Student: The target is an Archease domain-containing protein from Candidatus Omnitrophota, possibly just one domain of it: MKRYEFIEHTADVAVKAYGGSLKELFASAALAMCCVQVSKKGNRPAPALKEAIIKKEEEELEDLLKSWLDELLFYFSSQRLILHRIKALVIKEHALEASVLLEAFDEDFFESKNEIRAVTYNELKVERIRNRWQARIIFDI

The starting binder is this nanobody: QVQLQESGGGLVQAGGSLRLSCAVSGIPLSELDLYWYRQAPGKQRELVAIIDPDENTGYADSAKGRFTISRDNTKNTVYLQMDNLKPEDTAVYYCNAFNEDNQYWGQGTQVTVSS

How does it sit?

Tutor: All structures and binding effects here come from computation rather than measurement. Numbering runs sequentially along each chain, not by an antibody scheme.

The binder's D33 in CDR1 and D52 in CDR2 form salt bridges with target R85, while I50 packs against it. Target K87 lies against the binder's Y35, Y37 and F98 and hydrogen bonds with Y37 and N96. Binder Y59 and K64 hold the target's A46 to L49 loop, and D101 in CDR3 pairs with K23 on a target helix.

Student: True or false: changing the binder with N96F, F98V and E100L weakens its binding.

Tutor: True, it is predicted to become far weaker. In CDR3, N96 hydrogen bonds to target K87, F98 rests against target K87 and A88, and E100 grazes target K23. The variant has no reliable pose. Losing polar groups near lysines may hurt, but no single change can be blamed.

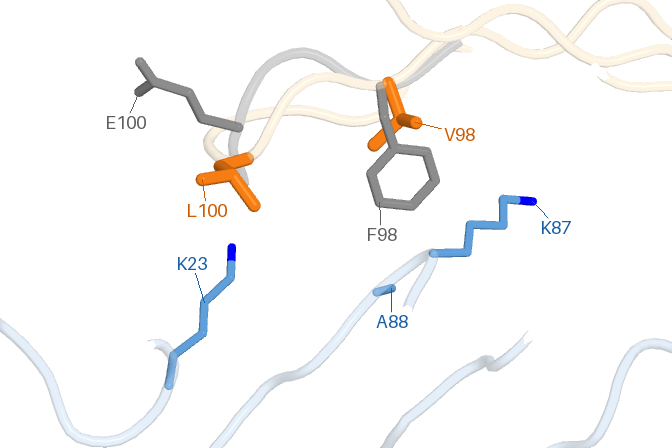
E100L and F98V overlaid on the baseline pose near target K23, K87 and A88, with old side chains gray, new ones orange and target residues blue. The close-ups each come from a single predicted structure, whose polar contacts are dashed; the text goes by what most predictions agree on, which may be fewer bonds.

Student: How would binding shift if the binder took on D33S?

Tutor: It would likely weaken sharply. D33 forms a salt bridge with target R85, and with serine there is no dependable pose. Serine is shorter and neutral, so this lone change suggests that the arginine needs a carboxylate within reach.

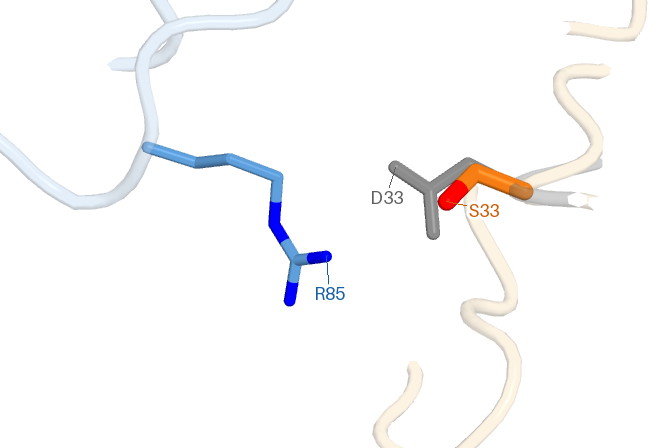
D33S overlaid on the baseline pose beside target R85.

Student: Will Y35F, N96K and D101G let the binder engage more strongly?

Tutor: No, far less strongly in the prediction, with no settled pose. Y35 in CDR1 loses its hydroxyl, N96K puts a positive charge beside target K87, and glycine cannot keep the salt bridge to target K23. Any of these could contribute.

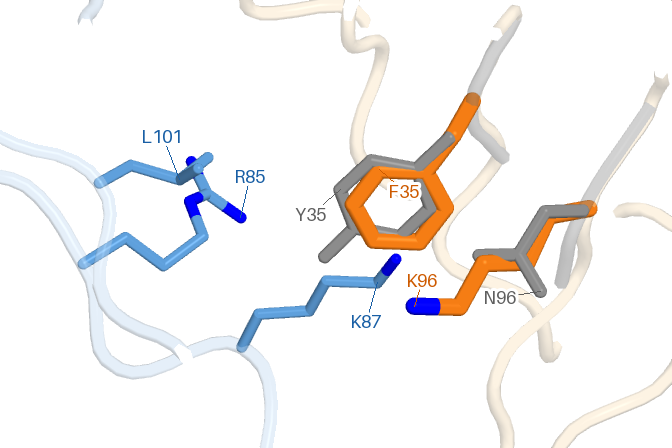
Y35F and N96K overlaid on the baseline pose near target R85, K87 and L101.

Student: True or false: Y35R, N96G and F98Y make a weaker binder.

Tutor: True, predicted binding falls steeply and the placement becomes uncertain. All three original residues contact target K87. Arginine may repel that lysine, and glycine has no side chain to hydrogen bond with it.

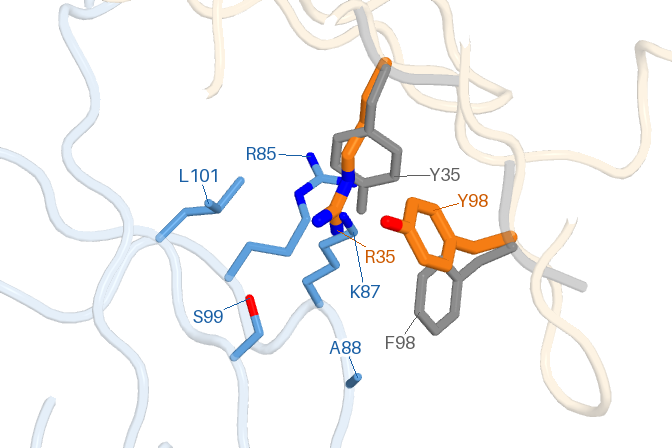
Y35R and F98Y overlaid on the baseline pose near target R85, K87 and A88.

Student: What would D101H alone do to binding?

Tutor: It would probably weaken it greatly. D101 pairs with target K23, whereas the histidine variant finds no convincing pose. Histidine is bulkier and mostly neutral, so the lost charge pair is a plausible cause.

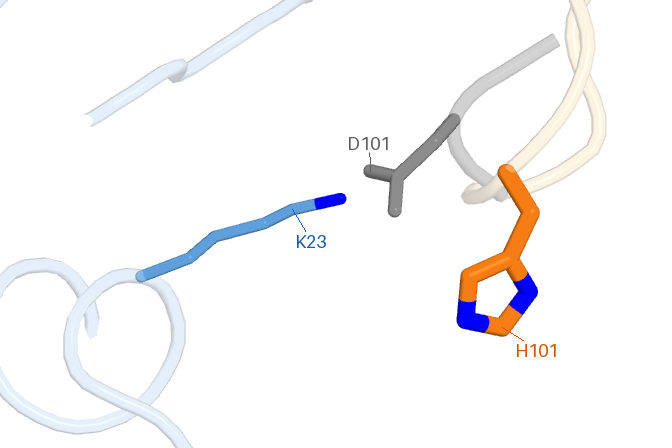
D101H beside target K23.

Student: Will T57H, G58S and D101N give a stronger grip?

Tutor: No, a much weaker one is expected, without a clear pose. T57 and G58 in CDR2 only brush the target loop around A46 and P47. D101N again removes the charge facing target K23, which may be enough, though crowding at the loop is also possible.

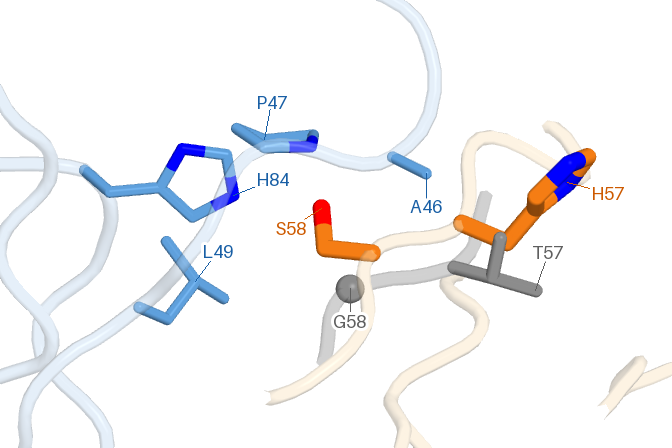
G58S and T57H near target A46, P47, L49 and H84.

Student: True or false: L29A, N56R and T57P weaken binding.

Tutor: False, predicted binding strengthens, and this becomes the baseline. In CDR2, P57 packs against target A46, which threonine only brushed, and R56 grazes target N43, where asparagine had no steady partner. Position 29 in CDR1 makes no lasting contact either way. Proline may supply a nonpolar surface and stiffen the loop, but the three changes cannot be separated.

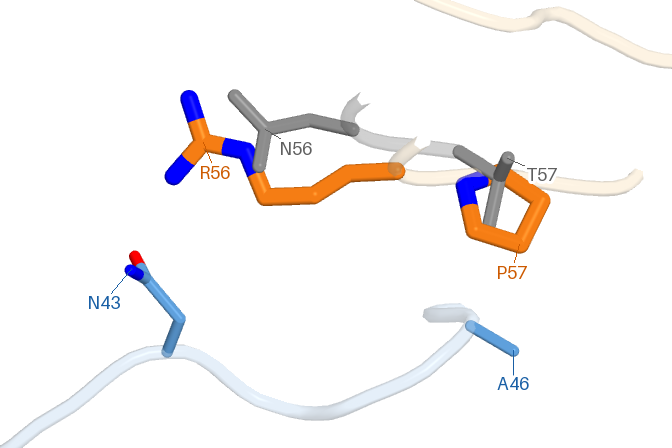
T57P and N56R near target N43 and A46.

Student: How would binding shift with D33L, Y35F and Y59F?

Tutor: It would likely drop far below the new baseline, and no trustworthy pose emerges. Leucine cannot replace D33's salt bridge to target R85, echoing D33S. The tyrosines that lie against target K87 and A46 keep their rings, and the cost of losing their hydroxyls is unknown.

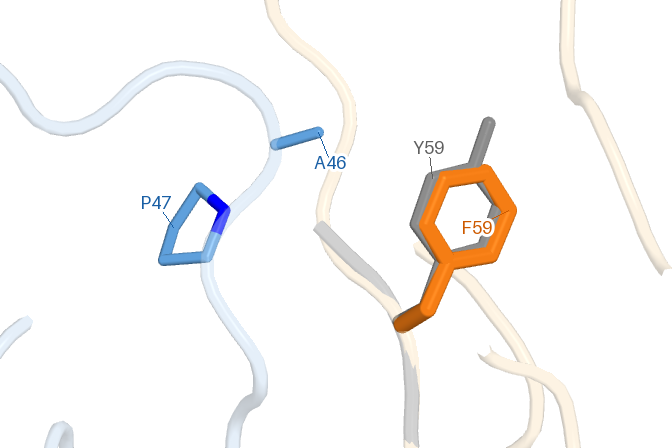
Y59F overlaid on the baseline pose near target A46 and P47.

Student: Will R56H let the binder engage more strongly?

Tutor: No, far less strongly, as modelled. Arginine's light touch on target N43 disappears, and histidine finds no steady partner. Elsewhere, binder D101 loses its salt bridge to target K23. That may matter more, though the contacts do not explain how the effect travels there.

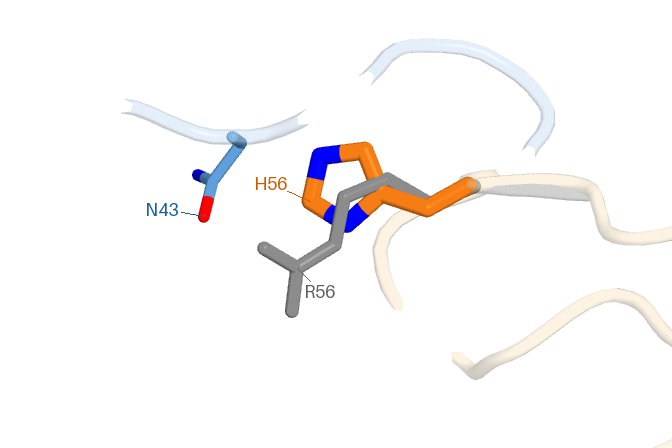
R56H near target N43.

Student: True or false: I50D, Y59M and N96E make a weaker binder.

Tutor: True, it is computed to be much weaker, with no reliable placement. In CDR2, I50 packs against target R85 and Y59 against target A46, while N96 in CDR3 bonds to target K87. Acids near basic residues look attractive, but they may sacrifice packing and be costly to pull out of water.

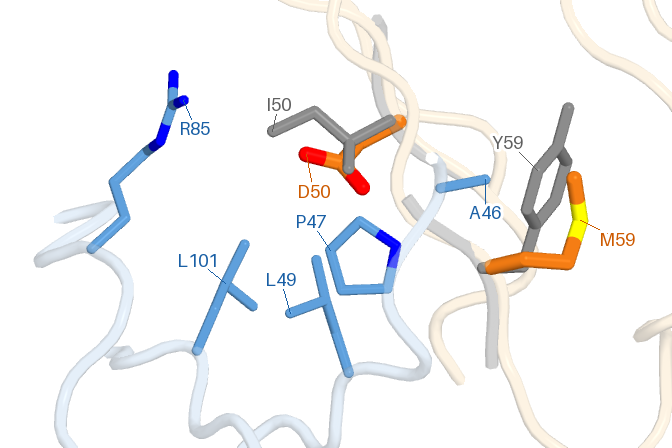
Y59M and I50D overlaid on the baseline pose near target A46, P47, L49 and R85.

Student: How would binding respond to Y35H, F98M and D101N?

Tutor: It would probably weaken severely, and the pose is unresolved. Two rings that flank target K87 are replaced, and the acid facing target K23 becomes a neutral amide. Either disturbance could account for it.

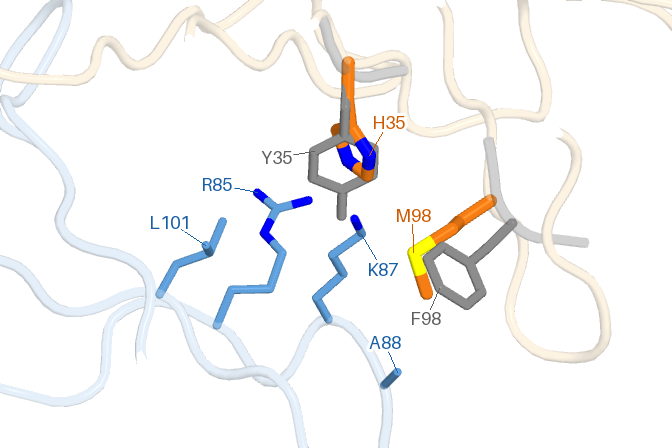
F98M and Y35H overlaid on the baseline pose near target R85, K87 and A88.

Student: Will Y35D, N96Q and D101E tighten binding?

Tutor: No, predicted binding is far weaker, with no dependable pose. Aspartate removes Y35's ring from target K87. The other changes keep their chemistry but lengthen the side chains, which might misalign the bonds to target K87 and K23.

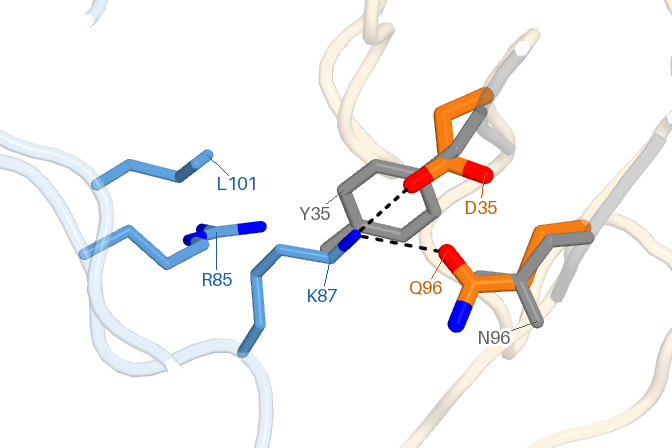
Y35D and N96Q near target R85, K87 and L101.

Student: True or false: D33N, I50T and E100K weaken the binder's hold.

Tutor: True, a large loss is predicted, and the binder has no clear placement. Target R85 loses a charged partner at binder position 33 and some nonpolar surface at 50. E100K also sets a positive charge near target K23, possibly adding repulsion.

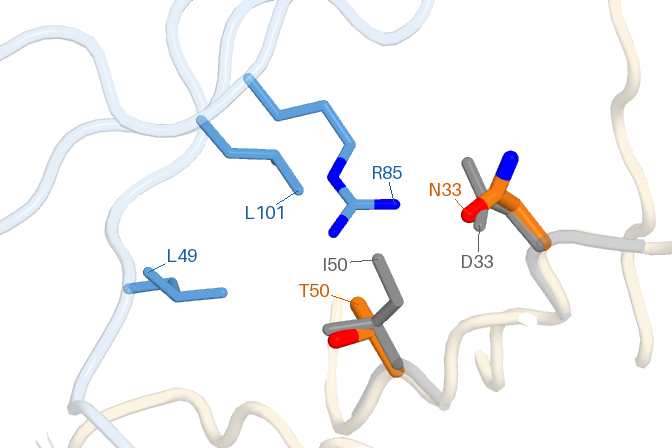
I50T and D33N overlaid on the baseline pose near target L49, R85 and L101.

Student: How would binding shift with just N96D?

Tutor: It would likely weaken greatly. Asparagine hydrogen bonds to target K87, and although aspartate is nearly the same shape and could form a salt bridge, no convincing pose results. Perhaps a neutral amide suits this spot among aromatic rings, where a charge would have little access to water.

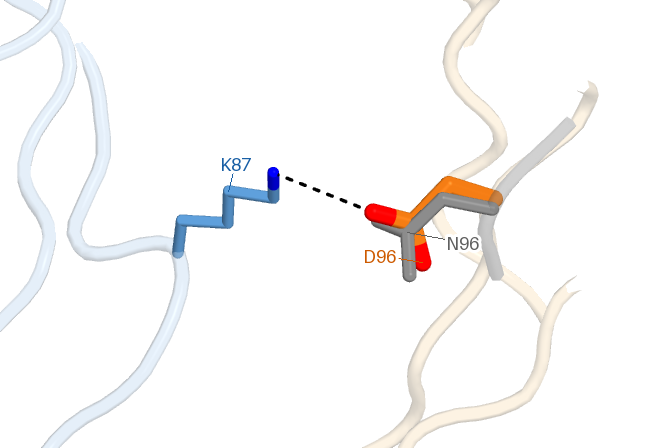
N96D beside target K87.

Student: Will F98V by itself let the binder engage more strongly?

Tutor: Yes, more strongly by prediction, and it joins the baseline. Phenylalanine lies against target K87 and A88, while valine packs only against K87. In this design, binder E100 makes a backbone hydrogen bond to target K23, and I50 also reaches target L101, so the smaller residue may let the binder settle better. The first step included F98V too, which shows how a group of changes can hide a useful one, though the baseline differed.

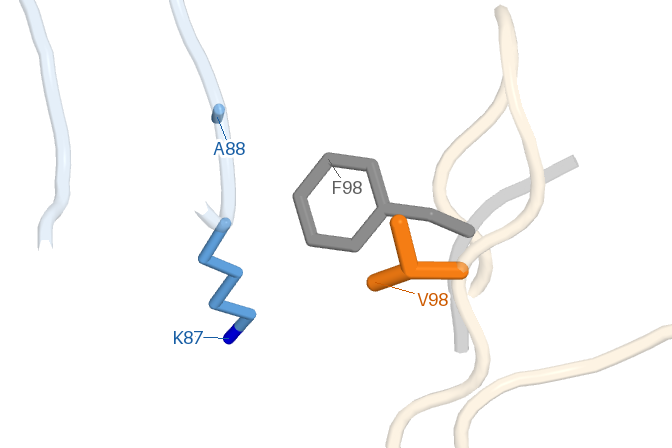
F98V beside target K87 and A88.

Student: True or false: D33W, I50K and Y59F make a weaker binder.

Tutor: True, it is expected to be far weaker, and no pose is dependable. Tryptophan replaces the acid paired with target R85, and lysine puts a like charge where I50 packs against target R85 and L101. Both plausibly hurt, obscuring any effect of Y59F at the target loop.

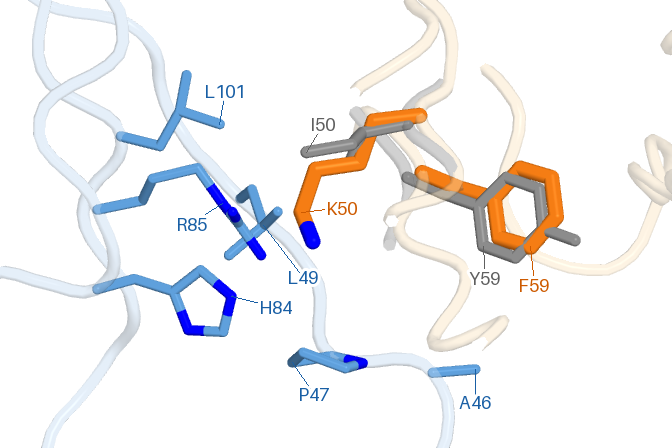
Y59F and I50K overlaid on the baseline pose near target A46, P47, R85 and L101.

Student: How would binding move with R56D, E100G and Q103S?

Tutor: It would probably fall a long way. R56 has no steady partner in this baseline, and D56 brushes target R44, P45 and A46. G100 only grazes target K23, losing the backbone hydrogen bond, and S103 gives up glutamine's faint contact with target K87 and A88. Binder D52 gains packing against target R85, but P57 loses its packing against target A46. The losses seem to outweigh the gains.

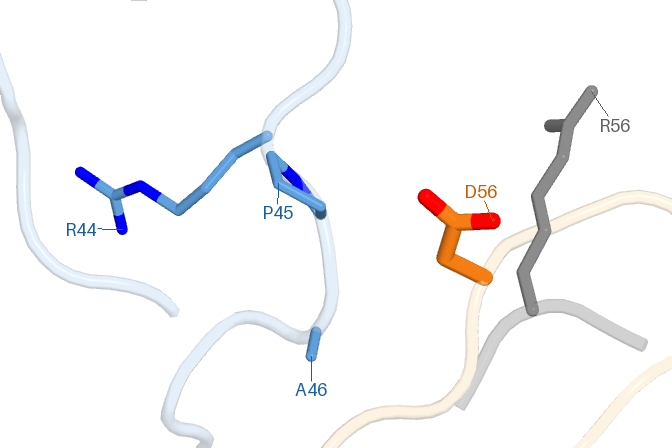
R56D near target R44, P45 and A46.

Student: Will Y59V strengthen the interaction?

Tutor: No, the modelled interaction is much weaker. Valine keeps the backbone hydrogen bonds to target P47 and L49 but loses tyrosine's packing against target A46, and binder K64 no longer rests on target A48. Backbone pairing alone appears insufficient here.

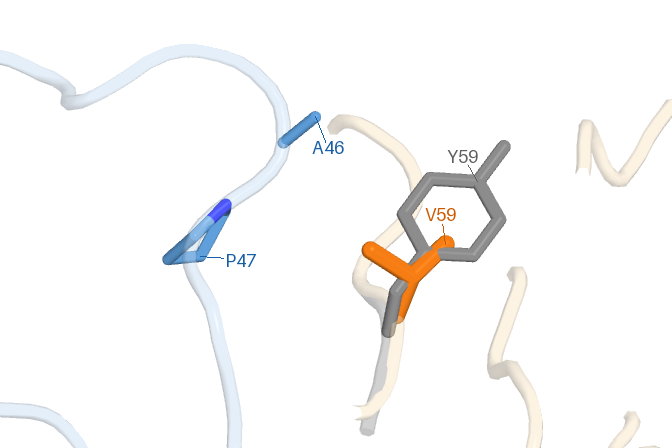
Y59V near target A46 and P47.

Student: Which design comes out best overall?

Tutor: The one carrying L29A, N56R, T57P and F98V, which has a confidently modelled interface and is predicted to bind far better than the start: QVQLQESGGGLVQAGGSLRLSCAVSGIPASELDLYWYRQAPGKQRELVAIIDPDERPGYADSAKGRFTISRDNTKNTVYLQMDNLKPEDTAVYYCNAVNEDNQYWGQGTQVTVSS

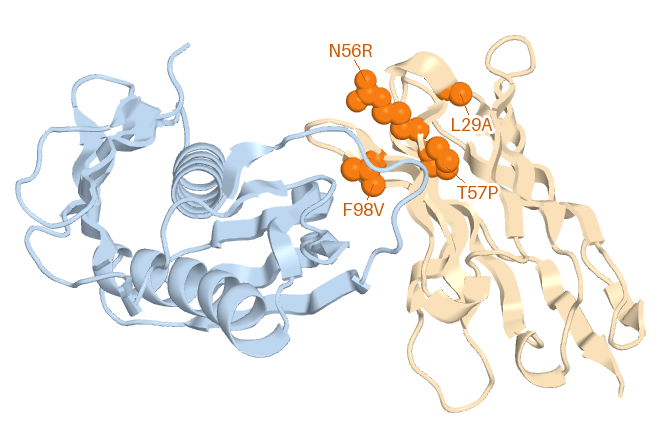
The whole final complex, with the target pale blue, the binder pale orange and side chains that differ from the start as orange spheres.

Student: So what does this target want from a binder?

Tutor: The predictions favor acids in particular places: binder D33 and D52 against target R85, and D101 against target K23. Nonpolar I50 adds packing against target R85 and L101. Around target K87 they favor neutral partners, namely the rings of Y35 and framework Y37, the amide of N96, and valine over phenylalanine at 98. Along the target's A46 to L49 loop, they favor Y59's ring as well as its backbone bonds, supported by framework K64 and by P57, whose benefit is seen only alongside A29 and R56. Y37, D52 and K64 are never changed, so their roles rest on contacts alone.

They argue against removing the acids at 33 or 101, shrinking Y59 to valine, putting histidine at 56, or adding an acid at 96 simply because a target lysine is near.